# Design review of a nanobody against a bacterial DUF2442 domain-containing protein

Target sequence: MLSINSAKYADKYNLQLTFNNGREGMVNLEDIVLKDKRKIFLKLKDISNFKNFKVDHSTVVWFNELDLAPEYLFYLAFKEDKNLQGQFKKWGYIA

Starting nanobody (binder), numbered sequentially along the chain: QVQLQESGGGLVQAGGSLRLSCAASGRTFNIHAIGWFRQAPGKEREFVTAISRNGGRTNYADSVKGRFTISRDNAKNTAYLQMNSLKPEDTAVYYCAGDKVGLIGEPEDFDYWGQGTQVTVSS

This is the structural model for those sequences.
């Protein structure tokens, strides 16, 4: 099962993540933070709140309420990787 | 896409118990947070409970804390809602829902919805 080993704030809405499969990647969360209408993301628009995350239960968590699936984070980090498109289709992130 | 089907609803007396199941078809159940929502006639759909994809985090509406328990069995692609100490105000259509990004939150957060199962609690 895919999980997050570590997460570091990079800049703006970017996190540098290390996954349990040995991959590292930069994840840009700007689109979900700014465009998703769910109430919990309104708090994340404030960069000081965005920086206040932790790795808990094998993923990135804010406010002990919002956690993002490691598979979603992996998709965002590697969505242009030709060799991973079949996996992203199986996960339902692409058609 | 994941498809969700609820079962286990029915008529029960106040104080009784029911266990709802949410069975998923498709290969990606284990990457979804699963939520239960309910809608009584004439009311908006309300959040009941949700569970993270690995079961490590749960969230409950205040009105059901201590009475309802969510769980999941990823090997069987099924989530469960154990409802104890049922009250007439728990009467509603119960929907299970899945979220690709793994959130456990508001109704607008969930990508996939089941058809619903009726729960009726008689006084």
């Amino acid at each position: 099962m895919l999980s997050i080993n570590s997460a570091k704030y990079a800049d703006k809405y970017n996190l540098q993540l290390t996954f349990n499969n040995g991959r590292e990647g930069m994840v840009n969360l700007e689109d979900i933070v700014l465009k998703d209408k769910r109430k919990i993301f309104l708090k994340l628009k404030d960069i000081s709140n965005f920086k206040n995350f932790k790795v808990d239960h094998s993923t990135v968590v804010w406010f002990n309420e919002l956690d993002l699936a490691p598979e979603y984070l992996f998709y965002l980090a590697f969505k242009e990787d030709k060799n991973l498109q079949g996996q992203f289709k199986k996960w339902g992130y692409i058609a | 896409q994941v498809q969700l089907q609820e079962s286990g609803g029915g008529l029960v007396q106040a104080g009784g118990s029911l266990r709802l199941s949410c069975a998923a078809s498709g290969r990606t159940f284990n990457i979804h947070a699963i939520g239960w929502f309910r809608q009584a006639p004439g009311k908006e759909r309300e959040f009941v409970t949700a569970i993270s994809r690995n079961g490590g985090r749960t969230n409950y509406a205040d009105s059901v804390k201590g009475r309802f328990t969510i769980s999941r069995d990823n090997a069987k692609n099924t989530a469960y809602l154990q409802m104890n100490s049922l009250k007439p105000e728990d009467t509603a259509v119960y929907y299970c829902a899945g979220d690709k990004v793994g959130l456990i939150g508001e109704p607008e957060d969930f990508d996939y919805w089941g058809q619903g199962t009726q729960v009726t609690v008689s006084s």

All structures and effects on binding described here were computed rather than measured, and each outcome reflects how a structure prediction model judged the interface.

## CDR3 and positions in CDR1 and CDR2

The substitution V101I, in the binder's CDR3, ranked about level with the starting design. The start had no reliably placed complex, so there were no earlier contacts to compare. Ile101 lay against the target's Arg38, Leu68 and Tyr72 and made a backbone-to-backbone hydrogen bond with Ala69. These contacts brought no predicted gain, and the start remained the running best.

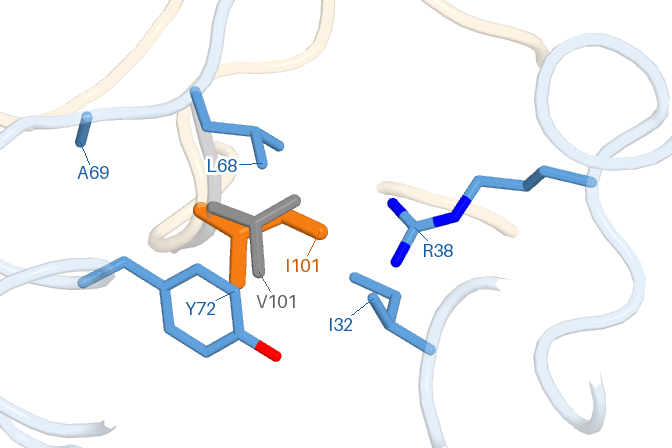
V101I is shown with target Ile32, Arg38, Leu68, Ala69 and Tyr72, with the old side chain in gray, the new one in orange and target residues in blue. Throughout, dashed lines are the polar contacts of just the one model drawn; a bond that most other predictions lack is treated as absent in the text.

I104M, also in CDR3, was predicted to diminish binding and was dropped. It exchanged a branched side chain for a longer, more flexible one, but neither design docked convincingly, so contacts could not explain the loss.

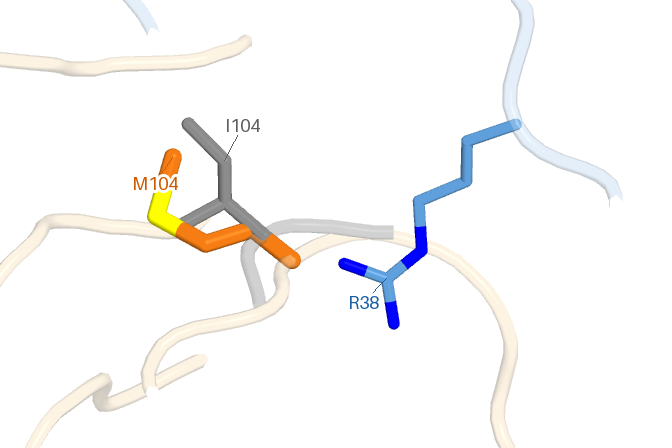
I104M is shown near target Arg38, with the old binder laid onto the new pose.

Pairing N30G in CDR1 with V101L left the ranking essentially unchanged, and neither was kept. Gly30 made no lasting contact. Leu101 rested on the target's Ile32, Arg38 and Tyr72, with the same backbone bond to Ala69 that Ile101 had made. This site seemed able to accommodate either aliphatic side chain.

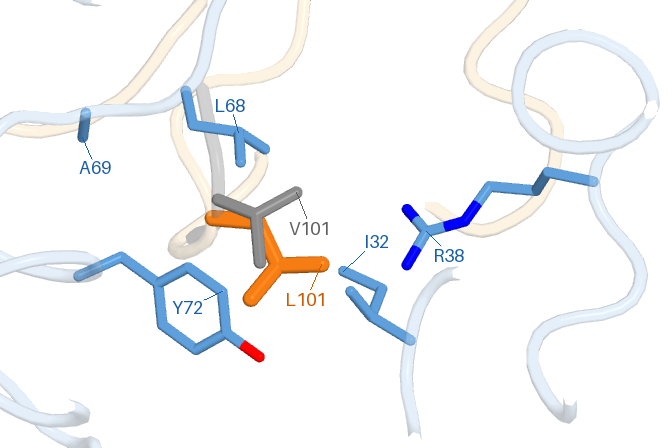
V101L is shown with target Ile32, Arg38, Leu68, Ala69 and Tyr72.

A variant combining I31K in CDR1 with V101L ranked lower than the start and was set aside. Its placement on the target was uncertain. Because Leu101 had been tolerated in the previous variant, the new charge at position 31 was the likelier cause, although it was not tested alone.

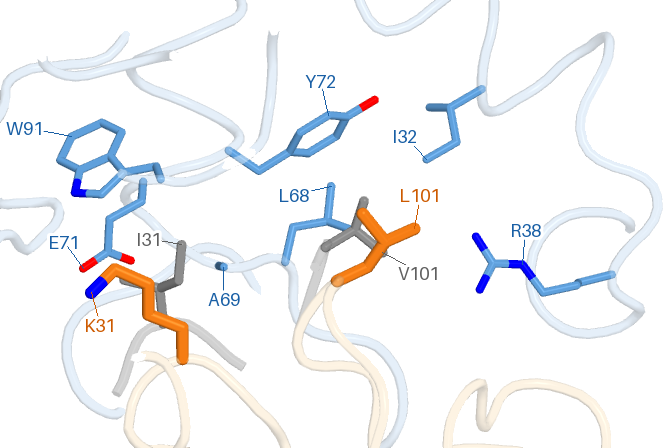
V101L and I31K are shown with target residues including Ile32, Arg38, Glu71, Tyr72 and Trp91.

N54I in CDR2, together with K100Y in CDR3, made no clear difference to predicted binding. Ile54 touched the target's His57 and Pro70, while Tyr100 lay against Tyr93 and hydrogen-bonded to it through its own backbone. Both larger nonpolar surfaces found partners, but the pair was not carried forward.

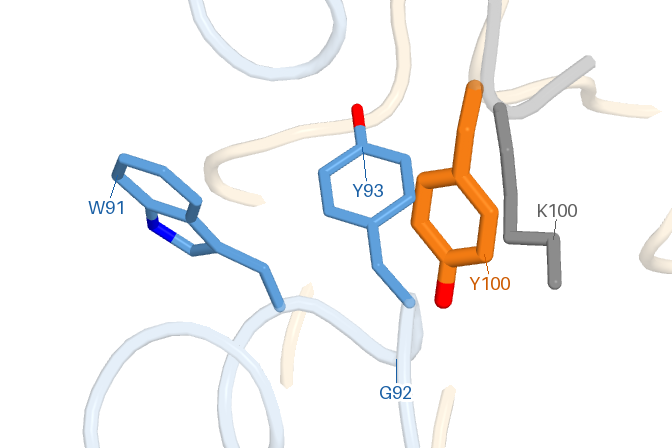
K100Y is shown with target Trp91, Gly92 and Tyr93.

With D99E in CDR3, the design again ranked alongside the start. The substitution kept the negative charge and lengthened the side chain by one carbon. The complex remained poorly defined, and Asp99 stayed.

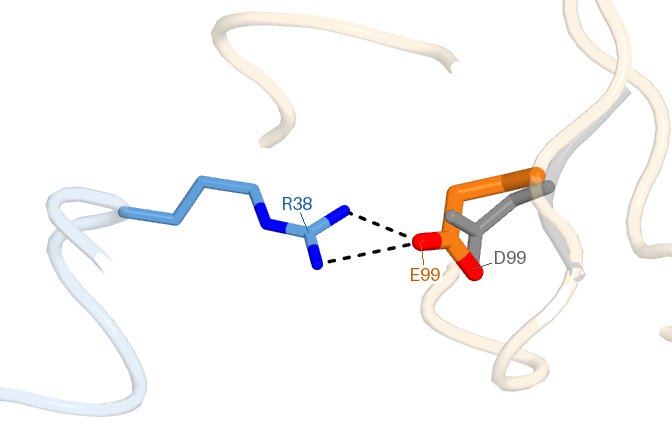
D99E is shown near target Arg38.

L103I, in the middle of CDR3, was predicted to boost binding and became the running best. The binder now had a defined position, with Ile103 nestled against the target's Ile40, Phe41, Leu66 and Arg38. The first three are hydrophobic, and arginine offers a nonpolar stem beneath its charged tip. Since leucine and isoleucine are isomers, the gain probably came from shape: branching closer to the backbone may have fitted this patch better.

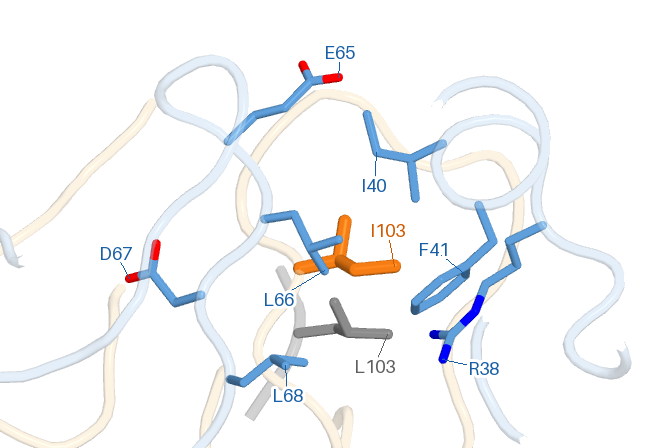
L103I is shown with target residues including Arg38, Ile40, Phe41 and Leu66.

On this new background, D99E plus V101I had no appreciable effect on the ranking. Glu99 preserved the salt bridge that Asp99 made with the target's Arg38. Ile101 kept the backbone bond to Ala69 but leaned on Tyr72, where Val101 had leaned on Ile32. Elsewhere, gains and losses were mixed, including the loss of a backbone bond between binder Gly105 and target Glu65. The variant appeared to trade comparable contacts and was not adopted.

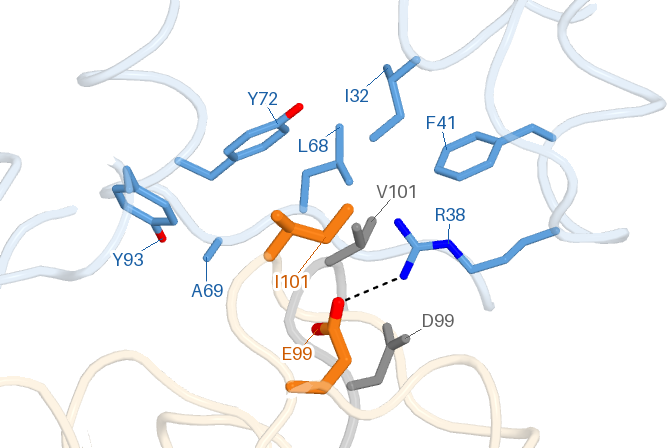
V101I and D99E are shown with target residues including Ile32, Arg38, Ala69 and Tyr72.

## CDR1, CDR2 and position 99

The combination of N30R in CDR1 and R57M in CDR2 ranked higher, and both entered the running best. Asn30 had only grazed the target's Trp91 and Gly92, whereas the longer Arg30 hydrogen-bonded to the Gly92 backbone. Binder Arg57 had formed salt bridges with target Asp56 and Asp67, a hydrogen bond to the Asn64 backbone, and further contacts with His57 and Val61. Met57 gave up those polar bonds and lay along the target from Asn64 to Asp67.

CDR1 also engaged more fully, with Phe29 reaching target Glu71 and Tyr93 and His32 hydrogen-bonding to Asp67. In CDR3, Val101 lost its bond to target Ala69 and Ile103 left Leu66. Neither substitution could be credited alone, but the salt bridges at binder position 57 were evidently dispensable in this combination.

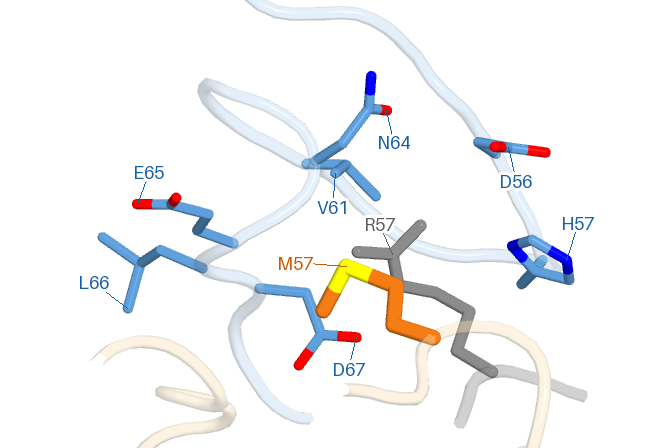
R57M is shown with target Asp56, His57, Val61 and Asn64 through Asp67.

I31F ranked lower than the running best and was not kept. Ile31 had made no persistent contact, while the Phe31 ring settled on the target's Glu71 and Trp91. The binder shifted: Arg30 gained a salt bridge to target Glu71 and Arg53 reached Thr59 and Ala69, but Phe29 lost Glu71 and Trp91, and Arg27 lost Gly92. The new ring thus took over a surface that Phe29 already covered, which may explain why a plausible aromatic contact did not pay off here.

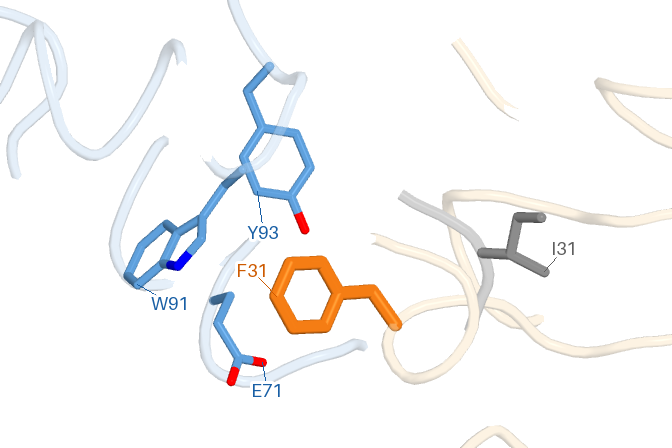
I31F is shown with target Glu71, Trp91 and Tyr93, with the old binder laid onto the new pose.

D99N was predicted to diminish binding sharply and was discarded. Asp99 had formed a salt bridge with the target's Arg38. With the similarly sized but neutral asparagine, the binder no longer had a dependable position, suggesting that the charge pair helped anchor this particular arrangement.

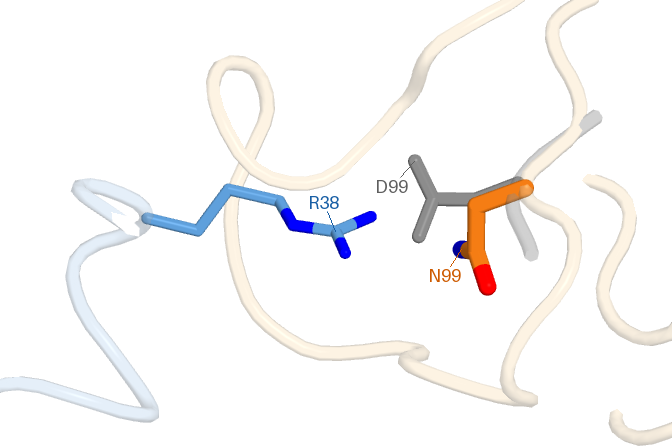
D99N is shown near target Arg38.

Made together, I31F and D99N were predicted to boost binding, although each had ranked lower alone. Both joined the running best. Phe31 again met the target's Glu71 and Trp91 in place of Phe29, and Asn99 only brushed Arg38. In the shifted pose, binder Arg30 formed a salt bridge with target Glu71, Arg53 formed another with Asp67, and Ser52 also touched Asp67.

One reading was that the Asp99 salt bridge supported the earlier arrangement but hindered the one that Phe31 favored. Releasing it may have let CDR2 settle against target Asp67. Whatever the mechanism, the single substitutions were a poor guide to the pair.

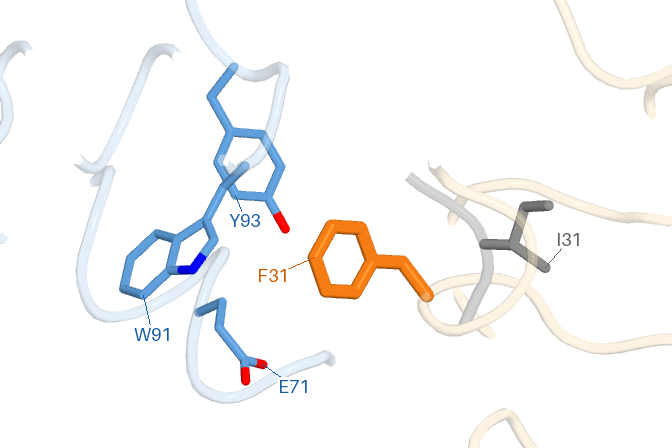
I31F, from the paired variant, is shown with target Glu71, Trp91 and Tyr93.

F31V ranked far lower, so Phe31 was retained. The small valine kept neither of the ring's contacts with the target's Glu71 and Trp91. The binder moved again, returning Phe29 to Trp91 and breaking the salt bridges from Arg30 to Glu71 and from Arg53 to Asp67. This echoed the result with Ile31 and Asn99: once Asp99 was gone, a small aliphatic residue at position 31 seemed unable to hold the interface.

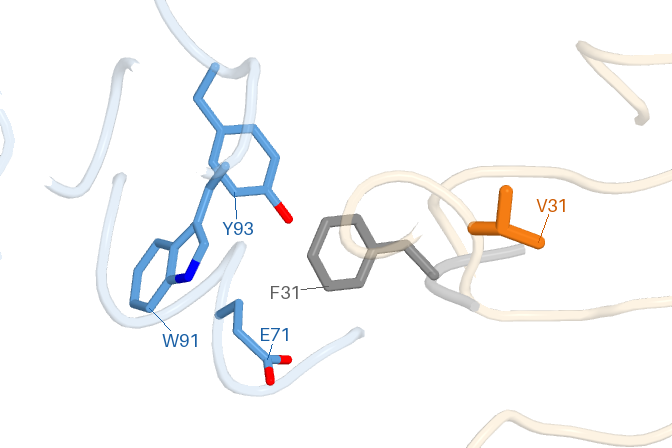
F31V is shown with target Glu71, Trp91 and Tyr93.

## The return of CDR3 and the base of CDR1

P107V in CDR3 ranked higher and was carried forward. Neither proline nor valine made a sustained contact with the target, so the effect was presumably indirect, perhaps through freeing the backbone from the proline ring. The neighboring Glu106 gained a salt bridge with target Lys39, and Val101 came against Arg38. The predicted gain survived several apparent costs: binder Asp109 approached the like-charged target Glu65, Ser52 lost Asp67, Val101 lost Ile32, and Ile103 lost Phe41.

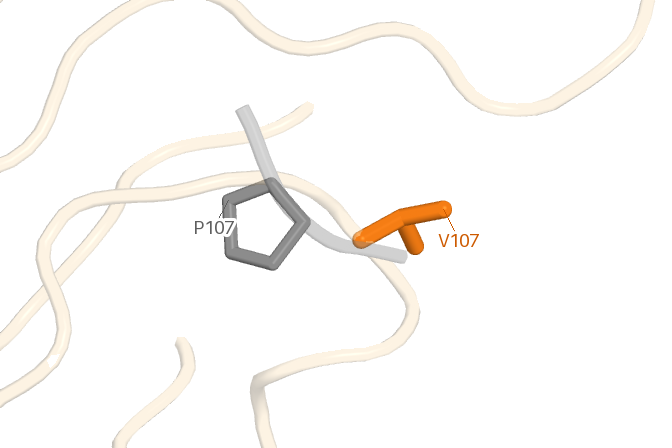
P107V is shown with the old binder laid onto the new pose and no target residue close enough to draw.

Predicted binding rose again with I34M, at the base of CDR1, and this variant became the running best. Position 34 stayed out of steady contact both before and after. It usually points into the nanobody core, so methionine may have adjusted how the loops were supported. Binder Phe31 added a contact with target Ala69, Ser52 regained Asp67, and Arg53 hydrogen-bonded to the backbone of target His57.

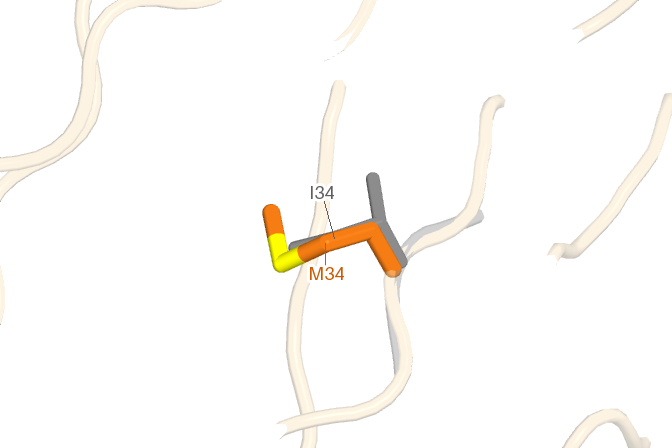
I34M is shown with no target residue close enough to draw.

D109G, in CDR3, was predicted to diminish binding, and Asp109 stayed. Glycine removed the like-charge approach to the target's Glu65 and kept the backbone hydrogen bond to Arg38, but it lost the aspartate's packing against Arg38. Binder Glu106 exchanged its salt bridge with target Lys39 for packing and a hydrogen bond to that residue's backbone. Phe31 left Ala69, although Ile103 regained Phe41. The lost contacts, and perhaps a looser loop, seemed to outweigh any relief from repulsion.

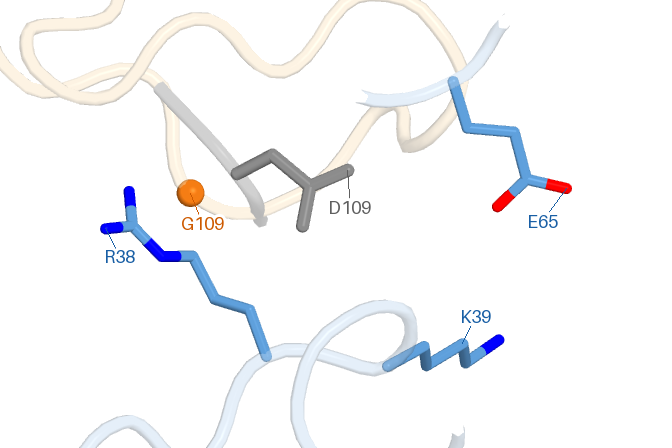
D109G is shown with target Arg38, Lys39 and Glu65.

## The whole interface

The best design overall carried N30R, I31F, I34M, R57M, D99N, L103I and P107V. It ranked far higher than the start, and its interface was predicted with confidence.

Final nanobody sequence: QVQLQESGGGLVQAGGSLRLSCAASGRTFRFHAMGWFRQAPGKEREFVTAISRNGGMTNYADSVKGRFTISRDNAKNTAYLQMNSLKPEDTAVYYCAGNKVGIIGEVEDFDYWGQGTQVTVSS

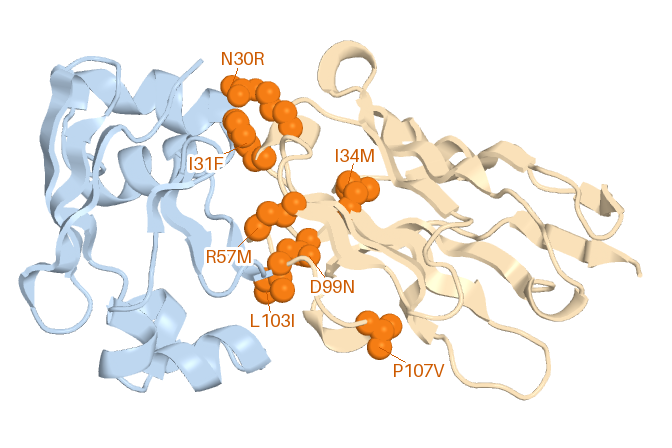
The final complex is shown with the target in pale blue, the binder in pale orange and the side chains that differ from the start as orange spheres.

The predictions favored a CDR3 that combined aliphatic packing with acidic side chains around the target's Arg38. Binder Ile103, preferred over leucine, covered target Arg38 and Ile40, while Val101 covered Ile32, Arg38 and Phe41. Gly102 and Ile104 made backbone-to-backbone bonds with target Asp67 and Glu65, respectively. Binder Glu106 paired with target Lys39, Asp111 paired with Arg38, and Asp109 rested against Arg38.

In CDR1, the predictions favored an aromatic ring at position 31 against target Ala69, Glu71 and Trp91, provided that Asn99 accompanied it. The best design also placed positive charges opposite the target's acids, with Arg30 at Glu71 and Arg53 at Asp67. Binder Met57 supplied a neutral, flexible side chain over target His57, Val61, Asn64 and Asp67, although it and Arg30 were only tested together. Away from direct contact, Met34 and Val107 were each preferred.

The predictions argued against adopting Phe31 or Asn99 without the other, shrinking position 31 to valine, or stripping Asp109 to glycine. Met104 and the variant carrying Lys31 also ranked lower, on weaker structural evidence, and larger aliphatic residues at position 101 offered no predicted advantage.